Editing an antibody Fv against a bacterial OmpA-like domain

The target is a bacterial OmpA-like domain-containing protein.

Target sequence (residues cited without a prefix): MKSVYEFARFLTNDLKEVAETLKAIPELRLRIVGHTDSTGTEEYNEKLSLERAEAVRNYLISEFGIAGTMLETEGKGEAEPMSDNSTPEGRAANRRVEFIKI

Starting Fv (heavy chain H: and light chain L:, each numbered sequentially): VH: QVQLVQSGAEVKKPGASVKVSCKASGYTFISYSISWVRQAPGQGIEWMGWINPRTDFTNYAQKVQGRVTMTTDRSTSTAYMDLRSLRSDDTAVYYCARDDFEYSGKEGFLIPLAVWGQGTTVTVSS VL: DVVMTQSPLSLPVTLGQPASISCRSSQSLQYRDGYIYLNWFQQRPGQSPRRLIYKGSVRASGVPDRFSGSGSGTDFTLKISRVEAEDVGFYYCMQNLEYPLTFGGGTKVEIK

All structures and binding outcomes here are computed predictions, and none has been measured.

1. What do H:W50->Y + L:L97->I do to the starting design, our first baseline? The variant ranks far worse. In the baseline, H:W50 of CDR-H2 rests against F64 and G65, while L:L97 of CDR-L3 touches T69 and hydrogen-bonds to it through the backbone. The variant cannot be placed reliably, so either the smaller ring or the new branching could be responsible.

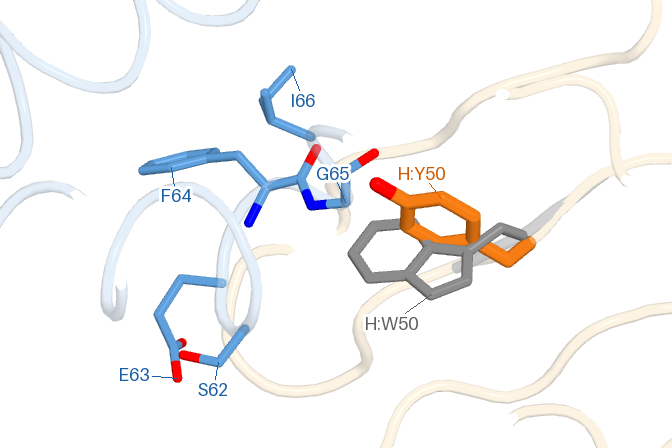
H:W50->Y near target E63, F64 and G65, overlaid on the earlier pose, with the old side chain gray, the new one orange and target residues blue. These views use one predicted model apiece and draw its polar contacts as dashes; the description keeps to bonds found in a majority of the models.

2. How does the light chain take L:Y37->H + L:Y99->W? Predicted binding is greatly reduced. The original tyrosines lie against T69 and A67, respectively. With one ring smaller and the other larger, no dependable pose emerges. These contacts may need a close fit, though the round cannot separate the edits.

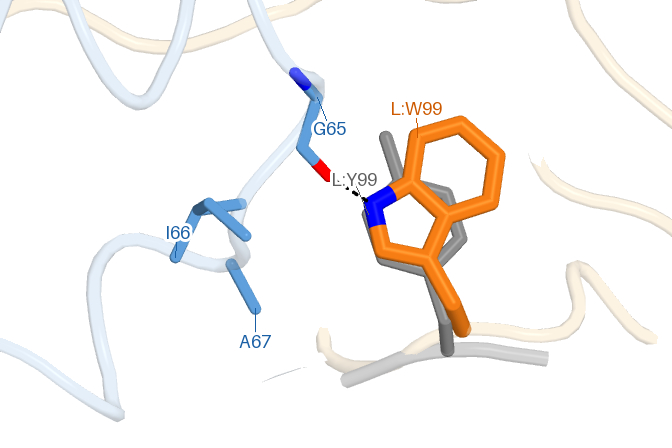
L:Y99->W beside target G65, I66 and A67.

3. What follows from H:S104->V + L:Y31->H? The pair is predicted to be beneficial and joins the baseline. H:104, in CDR-H3, has no consistent target contact before or after. The histidine in CDR-L1 still leans on T69 but gives up the tyrosine's hydrogen bond to its backbone. Elsewhere, H:G108 gains a backbone hydrogen bond to R57. CDR-H3 may be settling more favorably, but neither edit can be credited alone.

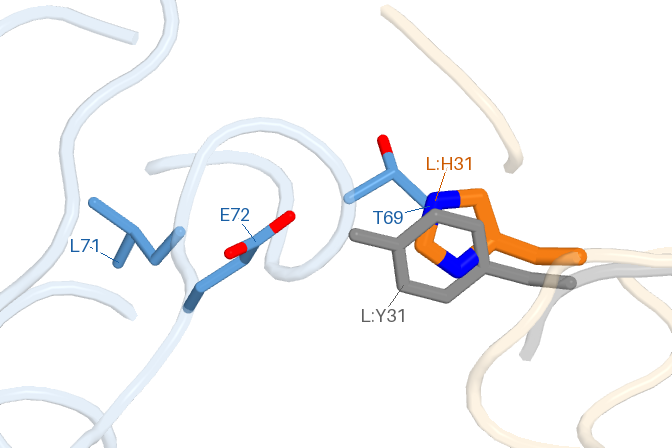
L:Y31->H with target T69, L71 and E72.

4. Where do H:T55->Y + L:R32->K leave the design? It ranks much worse. In the baseline, H:T55 only grazes E63, and L:R32 forms a salt bridge with E72 on a target strand. The variant has no trustworthy pose. Lysine keeps the charge but has less reach, and tyrosine adds considerable bulk, so either could be the cause.

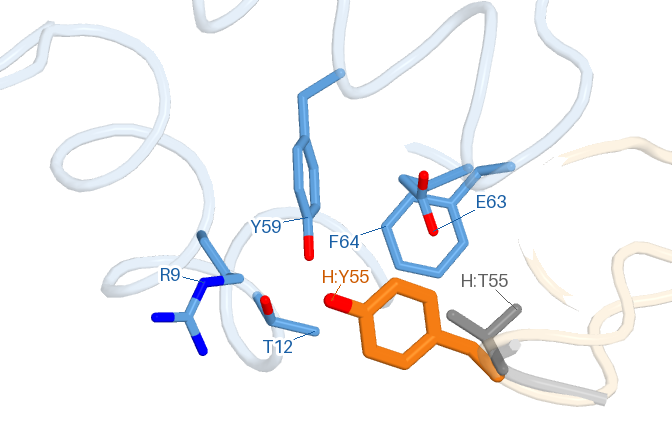
H:T55->Y near target E63 and F64, overlaid on the earlier pose.

5. What is the effect of H:F57->W + L:Y37->L? They are predicted to be strongly deleterious. H:F57 in CDR-H2 lies across K16, E20, K23 and F64, a patch where the carbon stretches of charged side chains can support a flat ring. The variant binds in a different modelled pose, with tryptophan against K23, I66 and M70, and the leucine has no lasting contact where tyrosine met T69. The original rings may help set the antibody's orientation.

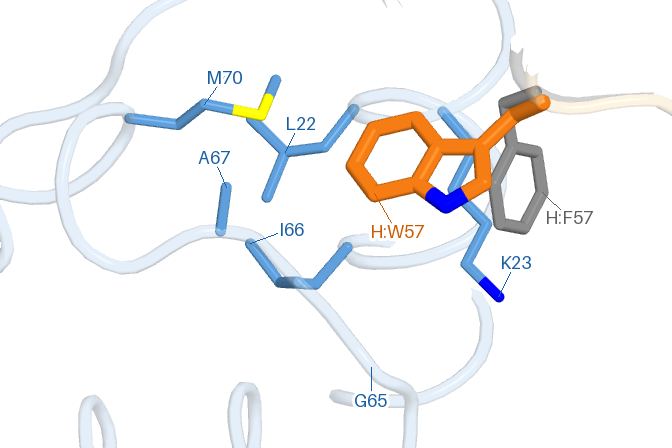
H:F57->W near target K23, I66 and M70, with the old binder overlaid on the new pose.

6. How do H:N52->K + H:F109->A fare? Predicted binding falls sharply. H:N52 hydrogen-bonds to both the side chain and backbone of E63. Lysine replaces these bonds with a salt bridge to E63 and a bond to the S62 backbone. H:109 goes from brushing R57 to brushing I61. H:E107 gains a salt bridge with R57, while L:Y99 loses A67. New charge pairs evidently do not guarantee a gain, perhaps because the compact amide fits better or the phenylalanine supports CDR-H3.

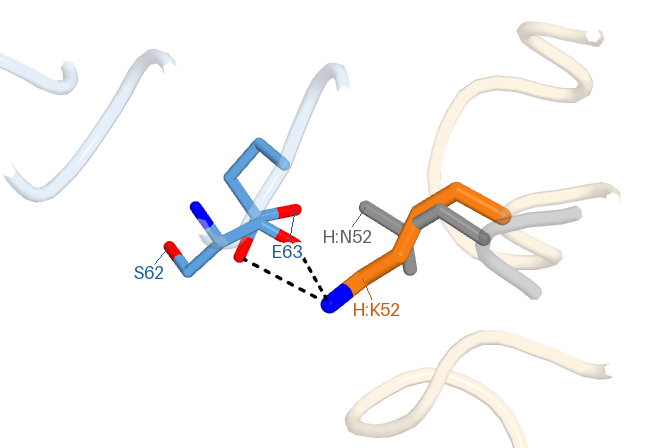
H:N52->K beside target S62 and E63.

7. What happens with H:F57->N + H:F109->L? This variant ranks far below the baseline and yields no reliable pose. H:F109 has only a glancing contact with R57 to lose, whereas H:F57 covers a broad patch that a small polar amide would probably fill poorly. A change in CDR-H3 shape could also contribute.

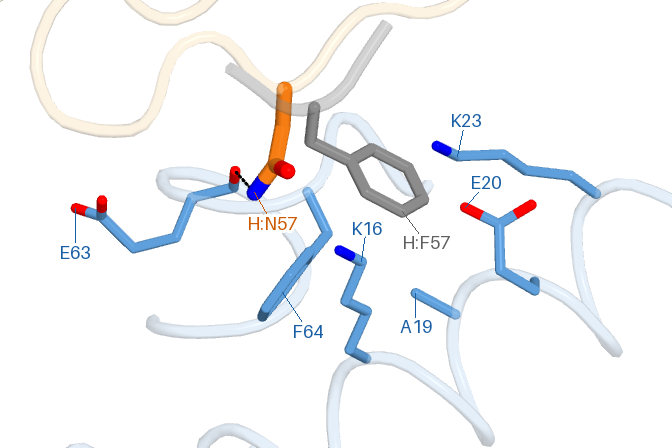
H:F57->N with target K16, A19, E20, K23 and F64.

8. And what of H:F57->G + H:Y103->G? Predicted binding is much reduced, and the pose is uncertain. One glycine removes the ring that covers K23 and F64, and the other removes a tyrosine that just reaches N58. Lost packing and more flexible loops are both plausible explanations.

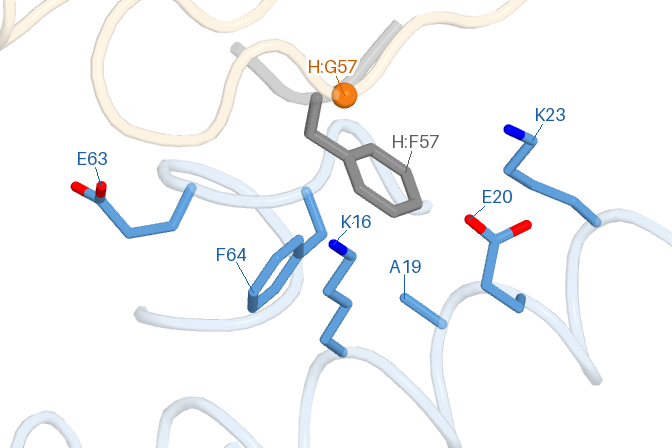
H:F57->G near target K16, E20, K23 and F64, overlaid on the earlier pose.

9. What do H:T55->N + H:E107->R bring? Predicted binding is improved, and both edits are carried forward. Where threonine grazed E63, asparagine hydrogen-bonds to its backbone. H:E107 sat close to the like-charged E54. Arginine forms a salt bridge there, hydrogen-bonds to T73 and lies against R57, despite their shared positive charge. H:N59 also gains bonds to the backbones of F64 and G65. Relief of repulsion and added hydrogen bonding may both help.

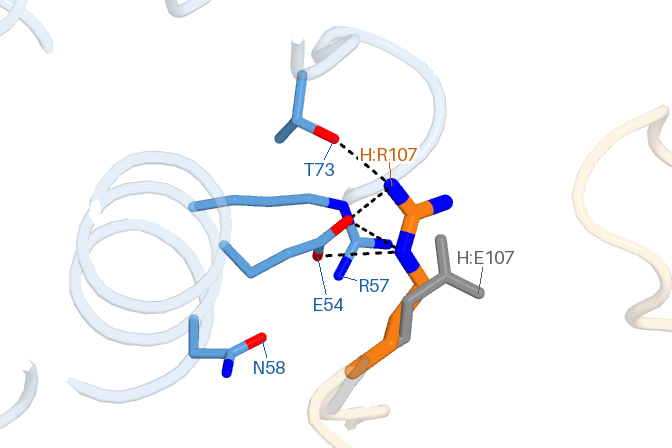
H:E107->R among target E54, R57, N58 and T73.

10. How does the new baseline respond to L:R32->Y + L:L97->M? The pair is predicted to be about neutral and is not kept. Tyrosine trades the E72 salt bridge for a hydrogen bond and packing against the same residue. Methionine preserves both of leucine's contacts with T69, and H:N52 picks up a bond to the S62 backbone. This suggests that E72 does not strictly need a charged partner.

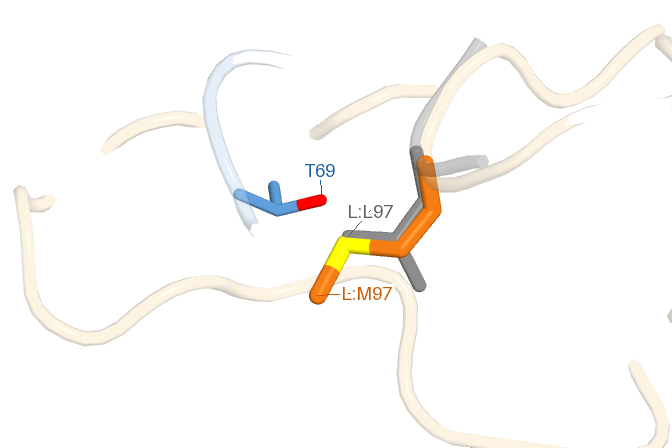
L:L97->M beside target T69.

11. What comes of H:N52->L + H:T58->W? The design ranks far worse. Leucine touches E63 but cannot make asparagine's side-chain hydrogen bonds. The bond from H:58 to K23 uses the backbone and survives the tryptophan, while H:N59 loses its bonds to F64 and G65. A disrupted polar network around CDR-H2 is the likely cost, although tryptophan's bulk may share the blame.

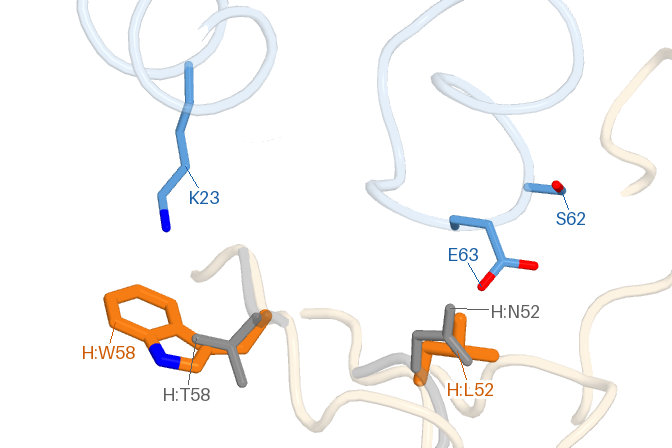
H:N52->L + H:T58->W with target K23, S62 and E63.

12. What is the outcome of H:N52->R + L:Y37->F? The combination is predicted to be highly deleterious, with no convincing pose. Arginine complements E63 in charge but is much longer than the asparagine that bonds to it. Phenylalanine keeps the ring that meets T69 but lacks the hydroxyl. Every replacement of H:N52 so far has accompanied a large drop, though always with a second edit.

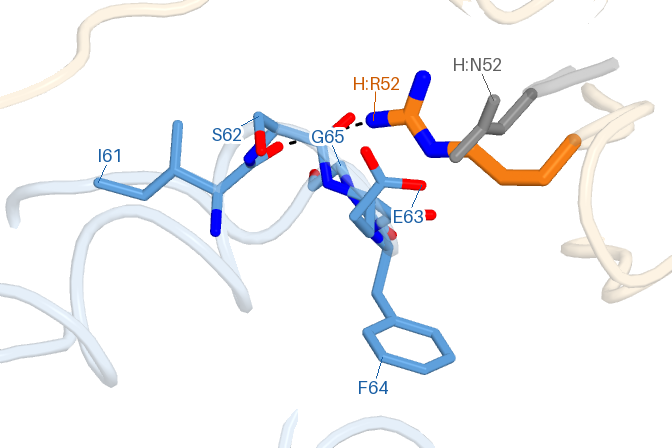
H:N52->R near target S62, E63 and F64.

13. How do H:Y103->R + H:G108->S play out in CDR-H3? The variant ranks worse. H:103 skims N58 with either side chain. Serine keeps glycine's backbone bonds to R57 and N58 and adds packing on N58, but H:F101 loses contact with N58 and I61. Even a small side chain at H:108 may nudge the loop out of place, though the arginine could also be responsible.

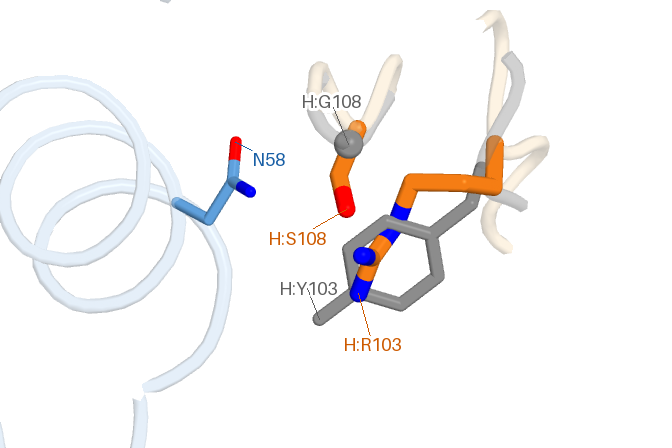
H:G108->S + H:Y103->R around target N58.

14. What do H:K106->S + H:R107->L change? The design ranks better and becomes the baseline. Serine keeps the backbone bond to N58 and adds a hydrogen bond to E54. Leucine gives up the E54 salt bridge and the T73 bond, and rests against E54 and R57. A neutral side chain may suit these opposite charges because it repels neither. L:Y99 gains a bond to the G65 backbone, while H:N59 loses its bonds to F64 and G65, and H:F101 leaves N58.

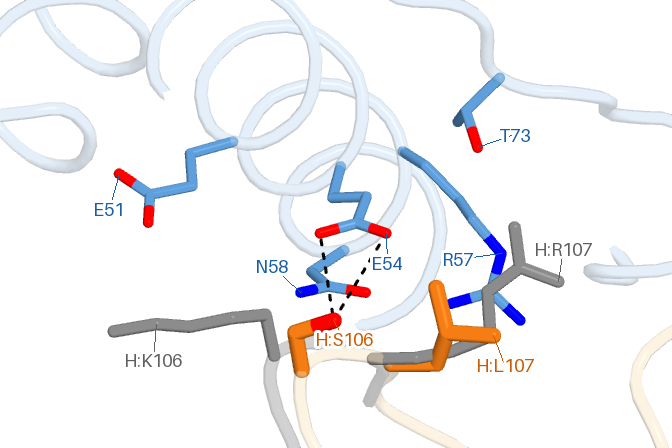
H:R107->L + H:K106->S with target E54, R57, N58 and T73.

15. What results from H:F57->L + H:S106->H? Predicted binding is greatly reduced. Phenylalanine spans K16, A19, E20, K23 and F64, whereas leucine reaches only F64, and nearby H:N59 loses touch with K23. Histidine retains the backbone bond to N58 but not serine's bond to E54. Both losses probably matter, and hydrophobicity alone seems insufficient at H:57.

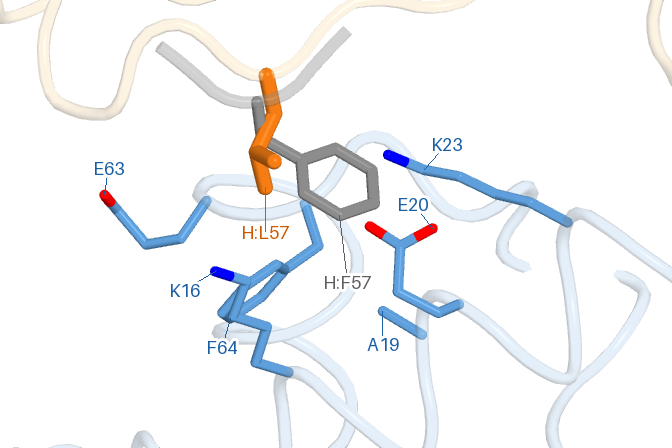
H:F57->L with target K16, A19, E20, K23 and F64.

The best design comes from round 14. It carries H:T55->N + H:S104->V + H:K106->S + H:E107->L + L:Y31->H, ranks far better than the start and has a confidently predicted interface.

Final sequence: VH: QVQLVQSGAEVKKPGASVKVSCKASGYTFISYSISWVRQAPGQGIEWMGWINPRNDFTNYAQKVQGRVTMTTDRSTSTAYMDLRSLRSDDTAVYYCARDDFEYVGSLGFLIPLAVWGQGTTVTVSS VL: DVVMTQSPLSLPVTLGQPASISCRSSQSLQHRDGYIYLNWFQQRPGQSPRRLIYKGSVRASGVPDRFSGSGSGTDFTLKISRVEAEDVGFYYCMQNLEYPLTFGGGTKVEIK

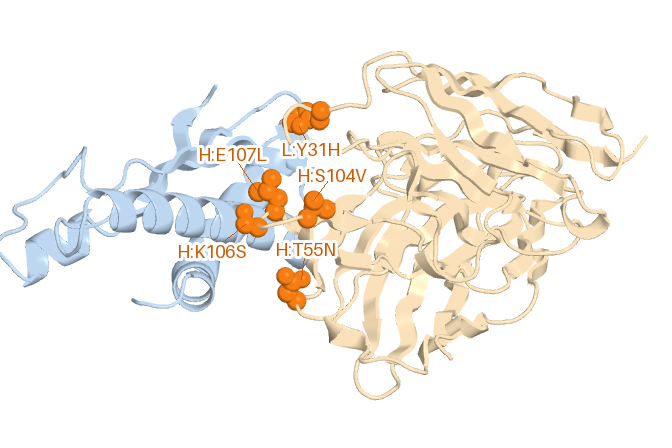
The final complex, with the target pale blue, the binder pale orange and side chains that differ from the start as orange spheres.

What does this target want from a binder? Because the edits came in pairs, each preference is an inference. In CDR-H2, the predictions favor phenylalanine at H:57 across the helical patch from K16 to K23 and F64, with H:W50 against F64 and G65. Around E63, they favor compact asparagines at H:52 and H:55, alongside the salt bridge from H:R54.

In CDR-H3, they favor a small hydrogen-bonding residue at H:106 for E54, leucine at H:107 against E54 and R57, and glycine at H:108, with H:F101 resting on I61 and S62. In the light chain, they favor L:H31, L:Y37 and L:L97 around T69, L:Y99 over G65 and A67, and arginine or tyrosine at L:32 for E72. Methionine also appears acceptable at L:97.

The predictions argue against resizing the H:57 ring, putting long charged or nonpolar side chains at H:52, and placing an acid opposite E54. Here, a close fit with well-placed hydrogen bonds appears to matter more than extra salt bridges.